Nanobody mutants against a DUF2249 domain-containing protein

The binder covers a surface made mostly of beta strands on the DUF2249 domain-containing protein from Halorussus. The site takes in the N-terminal strand, a charged helical stretch just after it, and neighbouring strands that expose isoleucine, valine and threonine side chains.

Target sequence, possibly one domain of the full protein: MTGQTLDLRDVPPPERHPKVFDAFDELDSGEALTLVNDHDPKPLYYQMRTEVESFDADEYVVDKIGPDQFIATLRKE

Starting nanobody (VHH): EVQLVESGGGVVQPGGSLRLSCVASRINIRGLLMAWYRQTPGNQRDWLATILGNGRASYADSVKGRFTVSRDNAKNTVYLQMNSLRPEDTALYYCRDFANNYWGQGTLVTVSS

Modelled complex:
Amino acid sequence: MTGQTLDLRDVPPPERHPKVFDAFDELDSGEALTLVNDHDPKPLYYQMRTEVESFDADEYVVDKIGPDQFIATLRKE
Amino acid sequence: EVQLVESGGGVVQPGGSLRLSCVASRINIRGLLMAWYRQTPGNQRDWLATILGNGRASYADSVKGRFTVSRDNAKNTVYLQMNSLRPEDTALYYCRDFANNYWGQGTLVTVSS
């Protein structure tokens, strides 16, 4: 996987948030991490907003494109 | 300015095949999640296929087994191979870059005798 897209659908649920945090930490300023998830990643958004200073919460975007497919964009300040 | 340009649309008979291309400029698609949608008049754009940076693809049930999405990062291009075309596949086909929310202008596919 390149460093800009992370597909969480194959990741066991307890490992998902840590994988996102690790991948996000590797971004350079201004870059974005695109997530594919089988559920609305709202809990992840709130955790990032609370815990990650470099997370640009105002730029957060989520699209539901199917019953089990959500795509979220997390941008680093 | 970033542009996505779709091409390859045209008129084809039922059962025929077409290959659509989406060429990106002013953005490198390597690592980006790209998608194909289609739209008929008066309706919302319908998702068809998604391809991840690593090449993993997902398809809507309506096109699974008939359409194949692929990418050529060296040419900065995403493809949609459409086989076994049906009249209901007649639509304007769009390419999308999710991370930056860019859309192409669309390429028209008409499946008709």

All structures and outcomes here are computed predictions, with no experimental test behind them. Residues are numbered sequentially along each chain, without an antibody numbering scheme. Each mutant is made from, and compared with, the working design, the best one up to that point.

1. F98W enlarges an aromatic residue in CDR3, where Phe98 rests against the target's Asp63, Ile65 and Ile71. The modelled interface is essentially unchanged, and Phe98 stays. Trp98 keeps target Asp63 and Ile71 and trades Ile65 for Val61 and Ala72, while binder Ser58 gains a hydrogen bond to target Gln69. There seems to be room for a larger ring, but no net benefit.

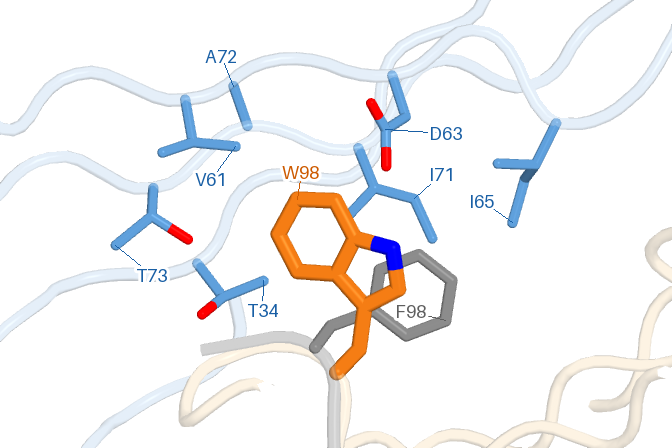
F98W, with the old side chain in gray, the new one in orange, and target residues including Val61, Asp63, Ile65 and Ile71 in blue. These views use one predicted model apiece and draw its polar contacts as dashes; the description keeps to bonds found in a majority of the models.

2. F98L replaces the same ring, which contacts target Asp63, Ile65 and Ile71, with a smaller aliphatic side chain. The modelled interface deteriorates, and the mutation is dropped. The mutant cannot be placed reliably on the target, so its contacts are unknown. Leucine may fit this patch less well than a flat ring does.

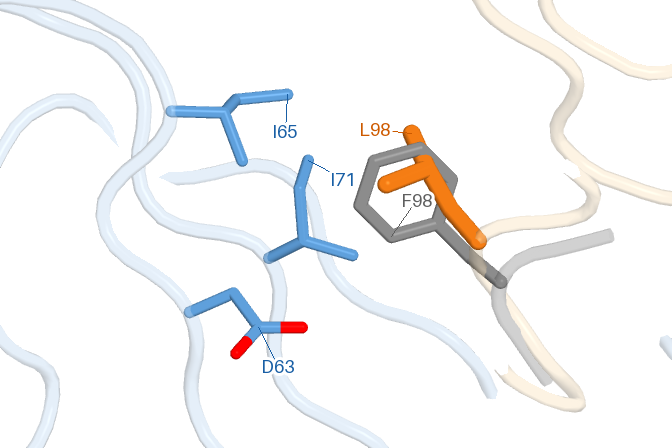
F98L beside target Asp63, Ile65 and Ile71.

3. R56S shortens a CDR2 arginine that forms salt bridges with target Asp7 and Asp10, close to the like charge of target Arg9. The result is a deterioration of the modelled interface, so Arg56 stays. No dependable binding geometry emerges. Serine is short and neutral, and losing the salt bridges probably costs more than is gained by easing the repulsion.

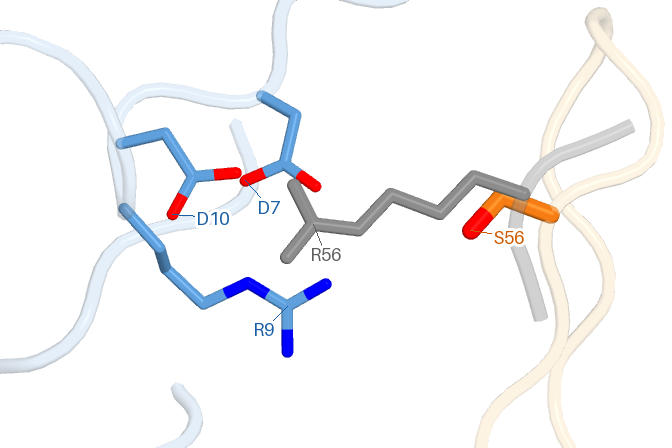
R56S near target Asp7, Arg9 and Asp10.

4. F98I puts a beta-branched side chain where Phe98 meets target Asp63, Ile65 and Ile71. The modelled interface holds about level, and the working design is kept. Ile98 touches only target Ile71, and binder Ser58 gains a hydrogen bond to target Gln69. Since isoleucine is tolerated and its isomer leucine is not, shape appears to matter here, and a ring is not strictly required.

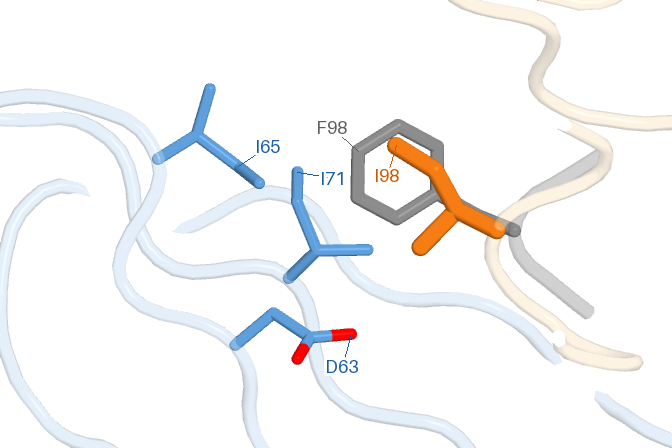
F98I with target Asp63, Ile65 and Ile71.

5. L32Y alters a CDR1 leucine that only grazes target Gln4 and Thr5. There is no clear change in the modelled interface, and Leu32 remains. Tyr32 lies against target Thr2 and Gly3. Packing so near the end of the chain, which may be mobile, seems to add little.

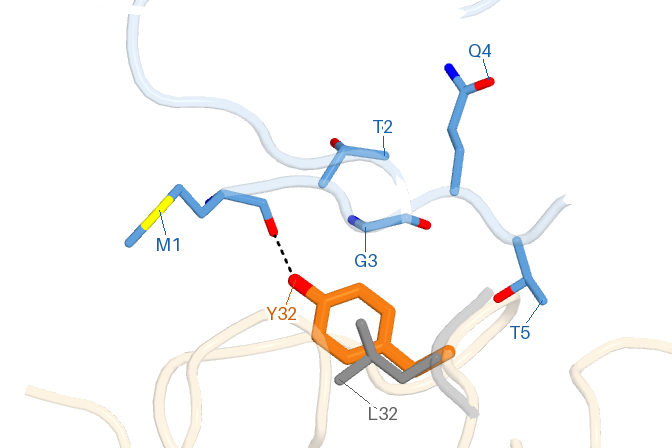
L32Y alongside the target's N-terminal residues, Met1 to Thr5.

6. R56L substitutes a hydrophobic side chain for the arginine that pairs with target Asp7 and Asp10 near Arg9. The modelled interface deteriorates, and Arg56 is retained. The mutant's position on the target is uncertain. With both a small polar residue and a larger nonpolar one falling short, arginine's charge and reach are the likely contribution.

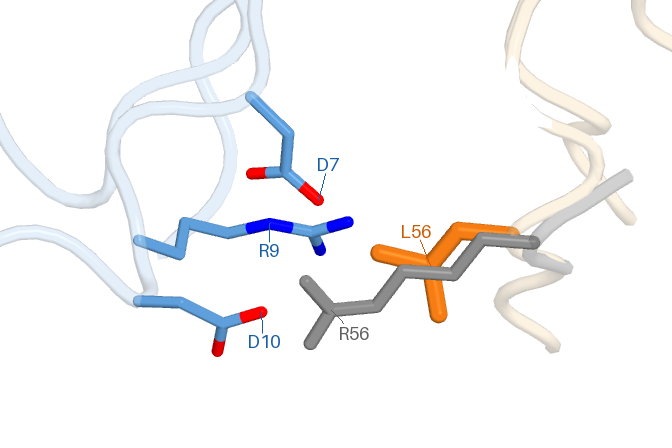
R56L laid onto the earlier design's pose, with target Asp7, Arg9 and Asp10.

7. G31T adds a side chain to a CDR1 glycine whose contact is a backbone hydrogen bond to target Thr5. The modelled interface improves greatly, and this mutant becomes the working design. Thr31 keeps that bond, hydrogen-bonds to the backbone of target Gly3 and sits against target Gln4. Binder Leu33 gains a backbone hydrogen bond to target Thr5 and contact with target Val36, while binder Thr50 bonds to target Gln69. Threonine favors an extended backbone and carries both a hydroxyl and a methyl group, so it plausibly settles CDR1 along the target's first strand.

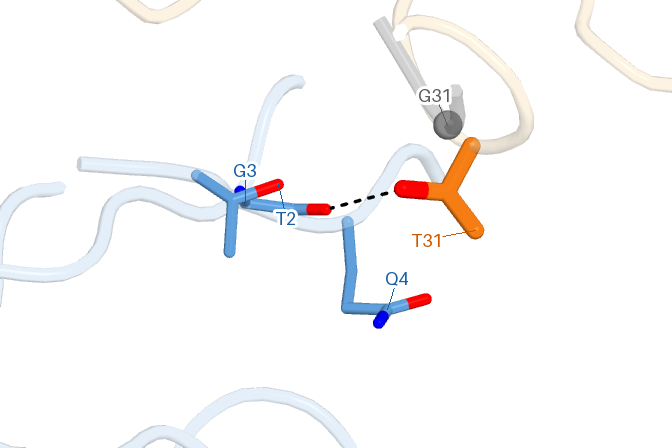
G31T next to target Thr2, Gly3 and Gln4.

8. A99L enlarges a CDR3 alanine whose backbone hydrogen-bonds to target Arg75. Relative to the new working design, the modelled interface deteriorates, and Ala99 stays. Leu99 preserves the bond and adds contact with target Gly3 and Ala32. These contacts do not explain the loss, though the extra bulk may be hard to accommodate.

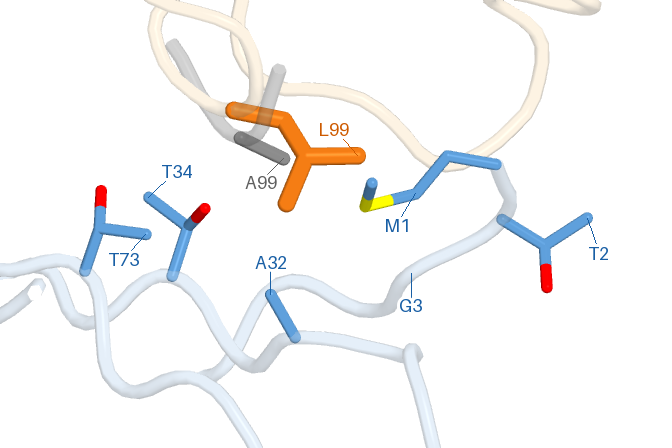
A99L among target residues including Gly3, Ala32, Thr34 and Thr73.

9. N100G removes a CDR3 side chain that has only faint contact with target Met1, Thr2 and Arg75. The modelled interface deteriorates, so Asn100 is kept. Gly100 retains just a glancing approach to target Arg75. Little direct contact is lost, and the cause may instead be greater flexibility in the loop.

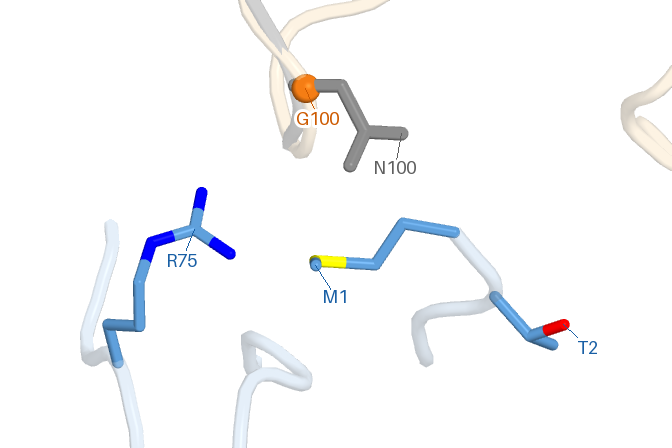
N100G with target Met1, Thr2 and Arg75.

10. G53P places proline at a CDR2 glycine that has no persistent contact with the target. This improves the modelled interface, and the working design becomes G31T+G53P. Pro53 leans on target Thr5, the residue CDR1 already holds by hydrogen bonds. The ring probably helps by adding nonpolar contact, by restricting the loop's backbone, or both.

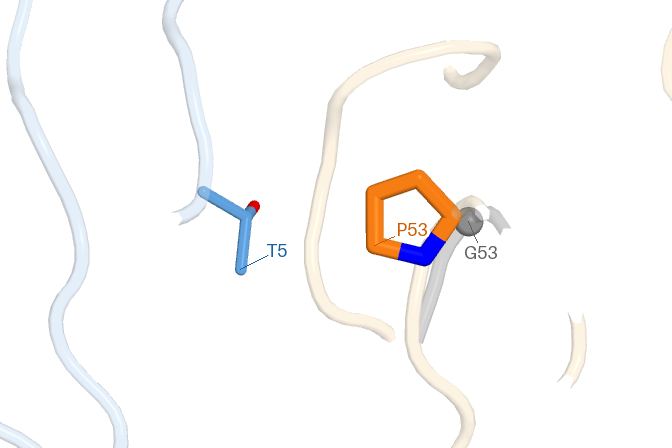
G53P beside target Thr5.

11. L52F introduces a ring where CDR2 Leu52 lies against target Asp7. The modelled interface deteriorates sharply, and the mutation is discarded. Phe52 reaches target Thr5, Asp7 and Val36, and binder Ser58 bonds to target Gln69, but binder Leu33 loses its contact with target Val36. The ring may intrude on space that CDR1 uses, gaining contacts at a neighbour's expense.

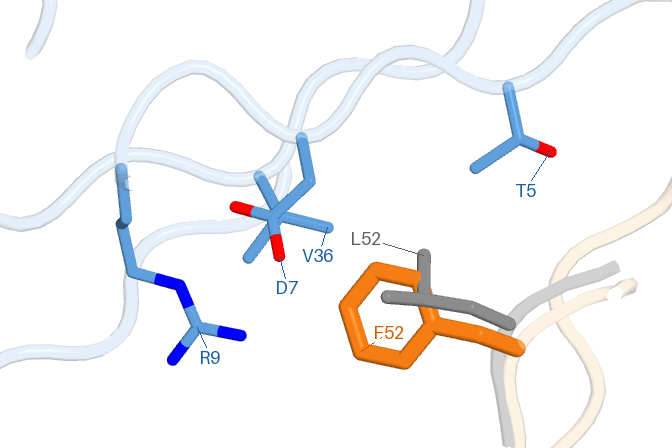
L52F with target Thr5, Asp7, Arg9 and Val36.

12. T31D puts a carboxylate in place of the threonine that bonds to the backbone of target Gly3, touches Gln4 and makes backbone hydrogen bonds with Thr5. The modelled interface deteriorates, leaving Thr31 in place. Asp31 keeps the bonds to target Thr5 but loses the other contacts. Aspartate has neither a hydroxyl donor nor a methyl group, which suggests that threonine's own side-chain chemistry matters here.

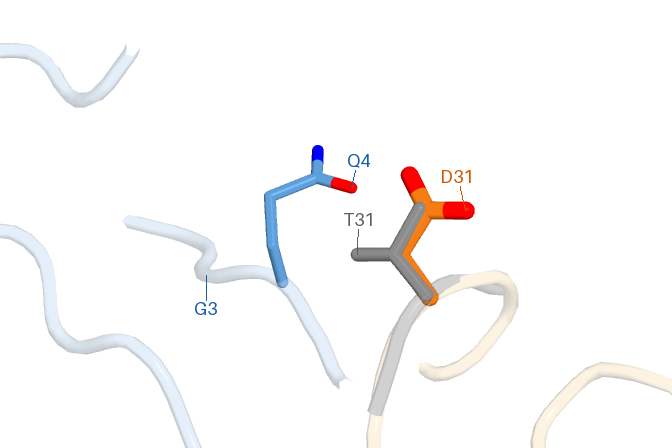
T31D next to target Gly3 and Gln4.

13. S58E brings a negative charge to a CDR2 serine that just brushes target Arg9 and Gln69. The modelled interface comes out much the same, and Ser58 stays. Glu58 forms a salt bridge with target Arg9. The cost of desolvating and ordering a long charged side chain may cancel the attraction.

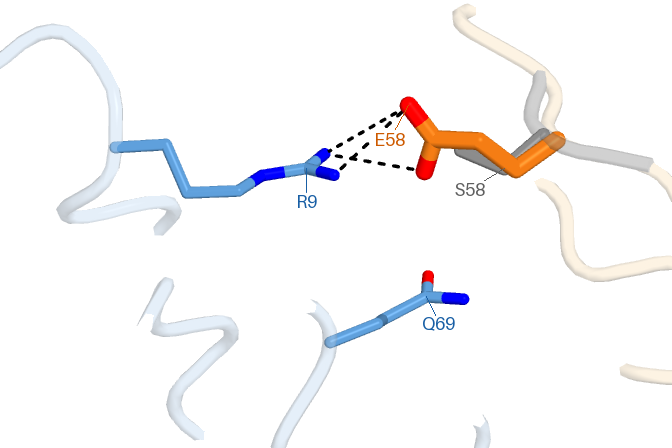
S58E near target Arg9 and Gln69.

14. F98L is now made in the G31T+G53P background, where Phe98 contacts target Ile71. A large deterioration of the modelled interface follows, and the mutation is set aside. Leu98 touches target Ile65 instead, and binder framework residue Trp47 picks up target Gly66. Meanwhile binder Thr31 loses its contact with target Gln4, and binder Ala99 its backbone bond to target Arg75. Such scattered changes suggest that leucine shifts how the whole binder sits.

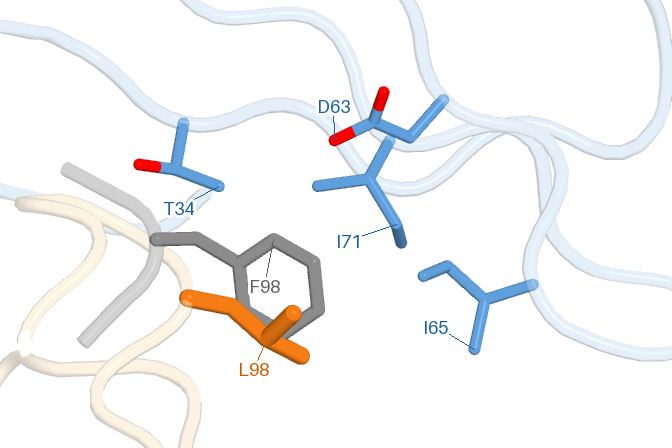
F98L with target Thr34, Asp63, Ile65 and Ile71.

15. R26K exchanges one positive residue for another at a CDR1 position with no lasting target contact. It makes no appreciable difference to the modelled interface, and Arg26 remains. Lys26 does not engage the target either, consistent with a conservative change outside the binding surface.

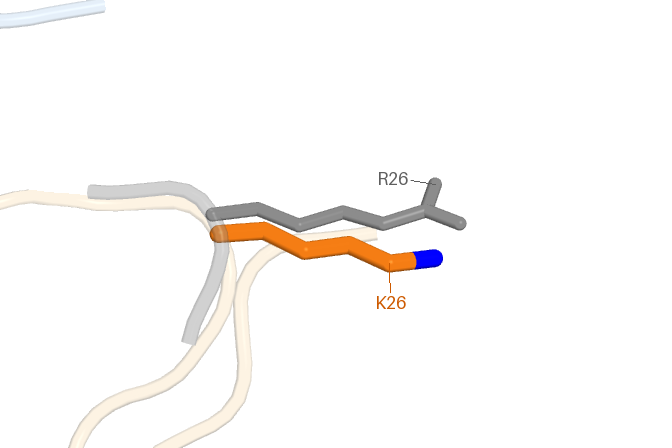
R26K, with no target residue close enough to be drawn.

16. Y102P replaces a tyrosine at the end of CDR3 that makes no regular contact with the target. The modelled interface stays about as it is, and the mutation is not carried forward. Pro102 also lacks a consistent partner, and its backbone restriction apparently leaves the contacting part of the loop undisturbed.

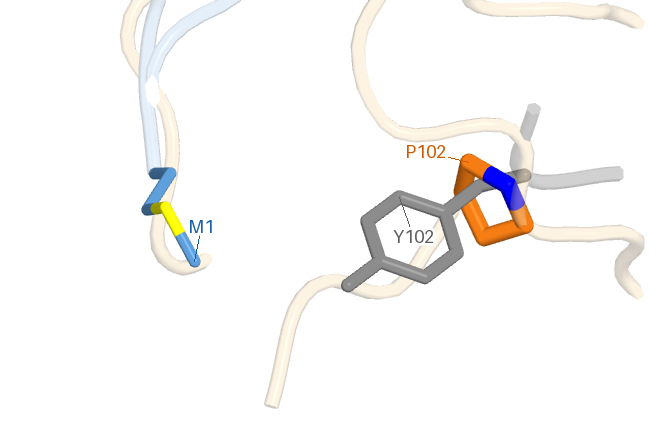
Y102P with target Met1.

17. F98Y adds a hydroxyl to the CDR3 ring that rests on target Ile71. The modelled interface improves, and the mutation joins the working design. Tyr98 stays on target Ile71 and gains a backbone hydrogen bond to target Thr73, while binder Ser58 bonds to target Gln69. That Ser58 bond also appears in neutral and unfavorable mutants, so it is unlikely to explain the gain alone. The new hydroxyl has no evident partner, and tyrosine may act by seating the loop's backbone better against the sheet.

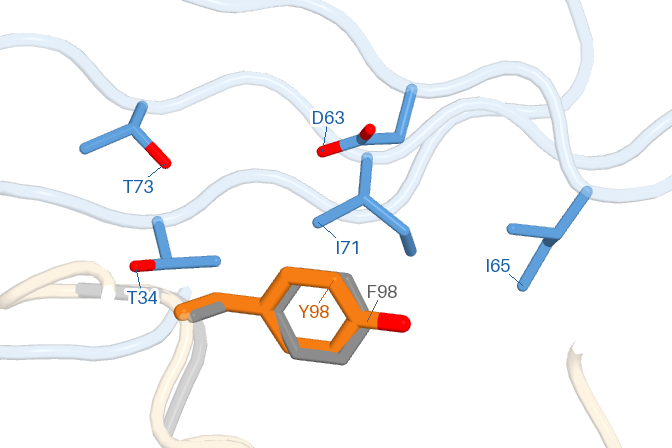
F98Y among target Thr34, Asp63, Ile65, Ile71 and Thr73.

18. A99L is made with Tyr98 as its neighbour, replacing the alanine whose backbone bonds to target Arg75. Here the modelled interface deteriorates severely, and Ala99 is kept. Leu99 contacts target Met1, Thr2, Gly3 and Ala32 but no longer bonds to Arg75. Also lost are the backbone-to-backbone bond between binder Thr31 and target Thr5, the contact of binder Leu32 with target Gly3, and the bond from binder Ser58 to target Gln69. Leucine is unfavorable in both backgrounds, plausibly because it crowds the target's N-terminus, in this case enough to disturb the pairing with CDR1.

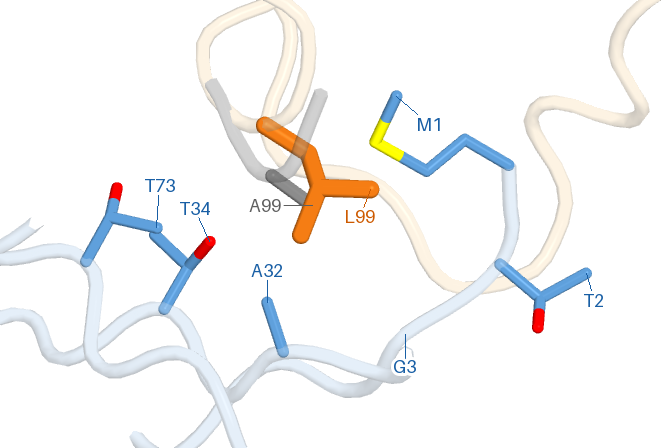
A99L with target residues including Met1, Thr2, Gly3 and Ala32.

The best design overall is G31T+G53P+F98Y. Its modelled interface is greatly improved over the start and is predicted with confidence.

Final sequence: EVQLVESGGGVVQPGGSLRLSCVASRINIRTLLMAWYRQTPGNQRDWLATILPNGRASYADSVKGRFTVSRDNAKNTVYLQMNSLRPEDTALYYCRDYANNYWGQGTLVTVSS

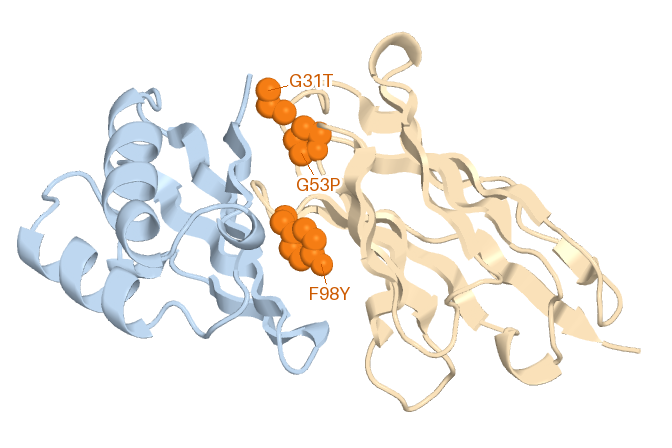
The whole final complex, with the target in pale blue, the binder in pale orange, and the side chains changed by G31T+G53P+F98Y as orange spheres.

The predictions favor a binder that lays CDR1 along the target's N-terminal strand. Threonine suits binder position 31 better than glycine or aspartate, engaging target Gly3 and Gln4 while its backbone pairs with Thr5. Binder Leu33 links that strand to target Thr34, Val36 and Ile71. In CDR2, the preference is for proline at 53 against target Thr5, leucine at 52 beside target Asp7, and a long positive side chain at 56 to pair with target Asp7 and Asp10.

In CDR3, the predictions favor tyrosine at 98 over target Ile71, with phenylalanine behind it; tryptophan and isoleucine roughly match phenylalanine in the starting background. A small residue suits position 99, whose backbone bonds to target Arg75. Binder Trp47 against target Ile65 and binder Arg96 paired with target Asp63 are present in both the starting and final models, though neither is varied.

The changes predicted to weaken binding, and so to avoid, are neutral replacements for binder Arg56, extra bulk at 52 or 99, leucine at 98, aspartate at 31 and glycine at 100. Added contacts alone are a poor guide: the favored mutations add theirs while leaving the pairing with the target's first strand intact.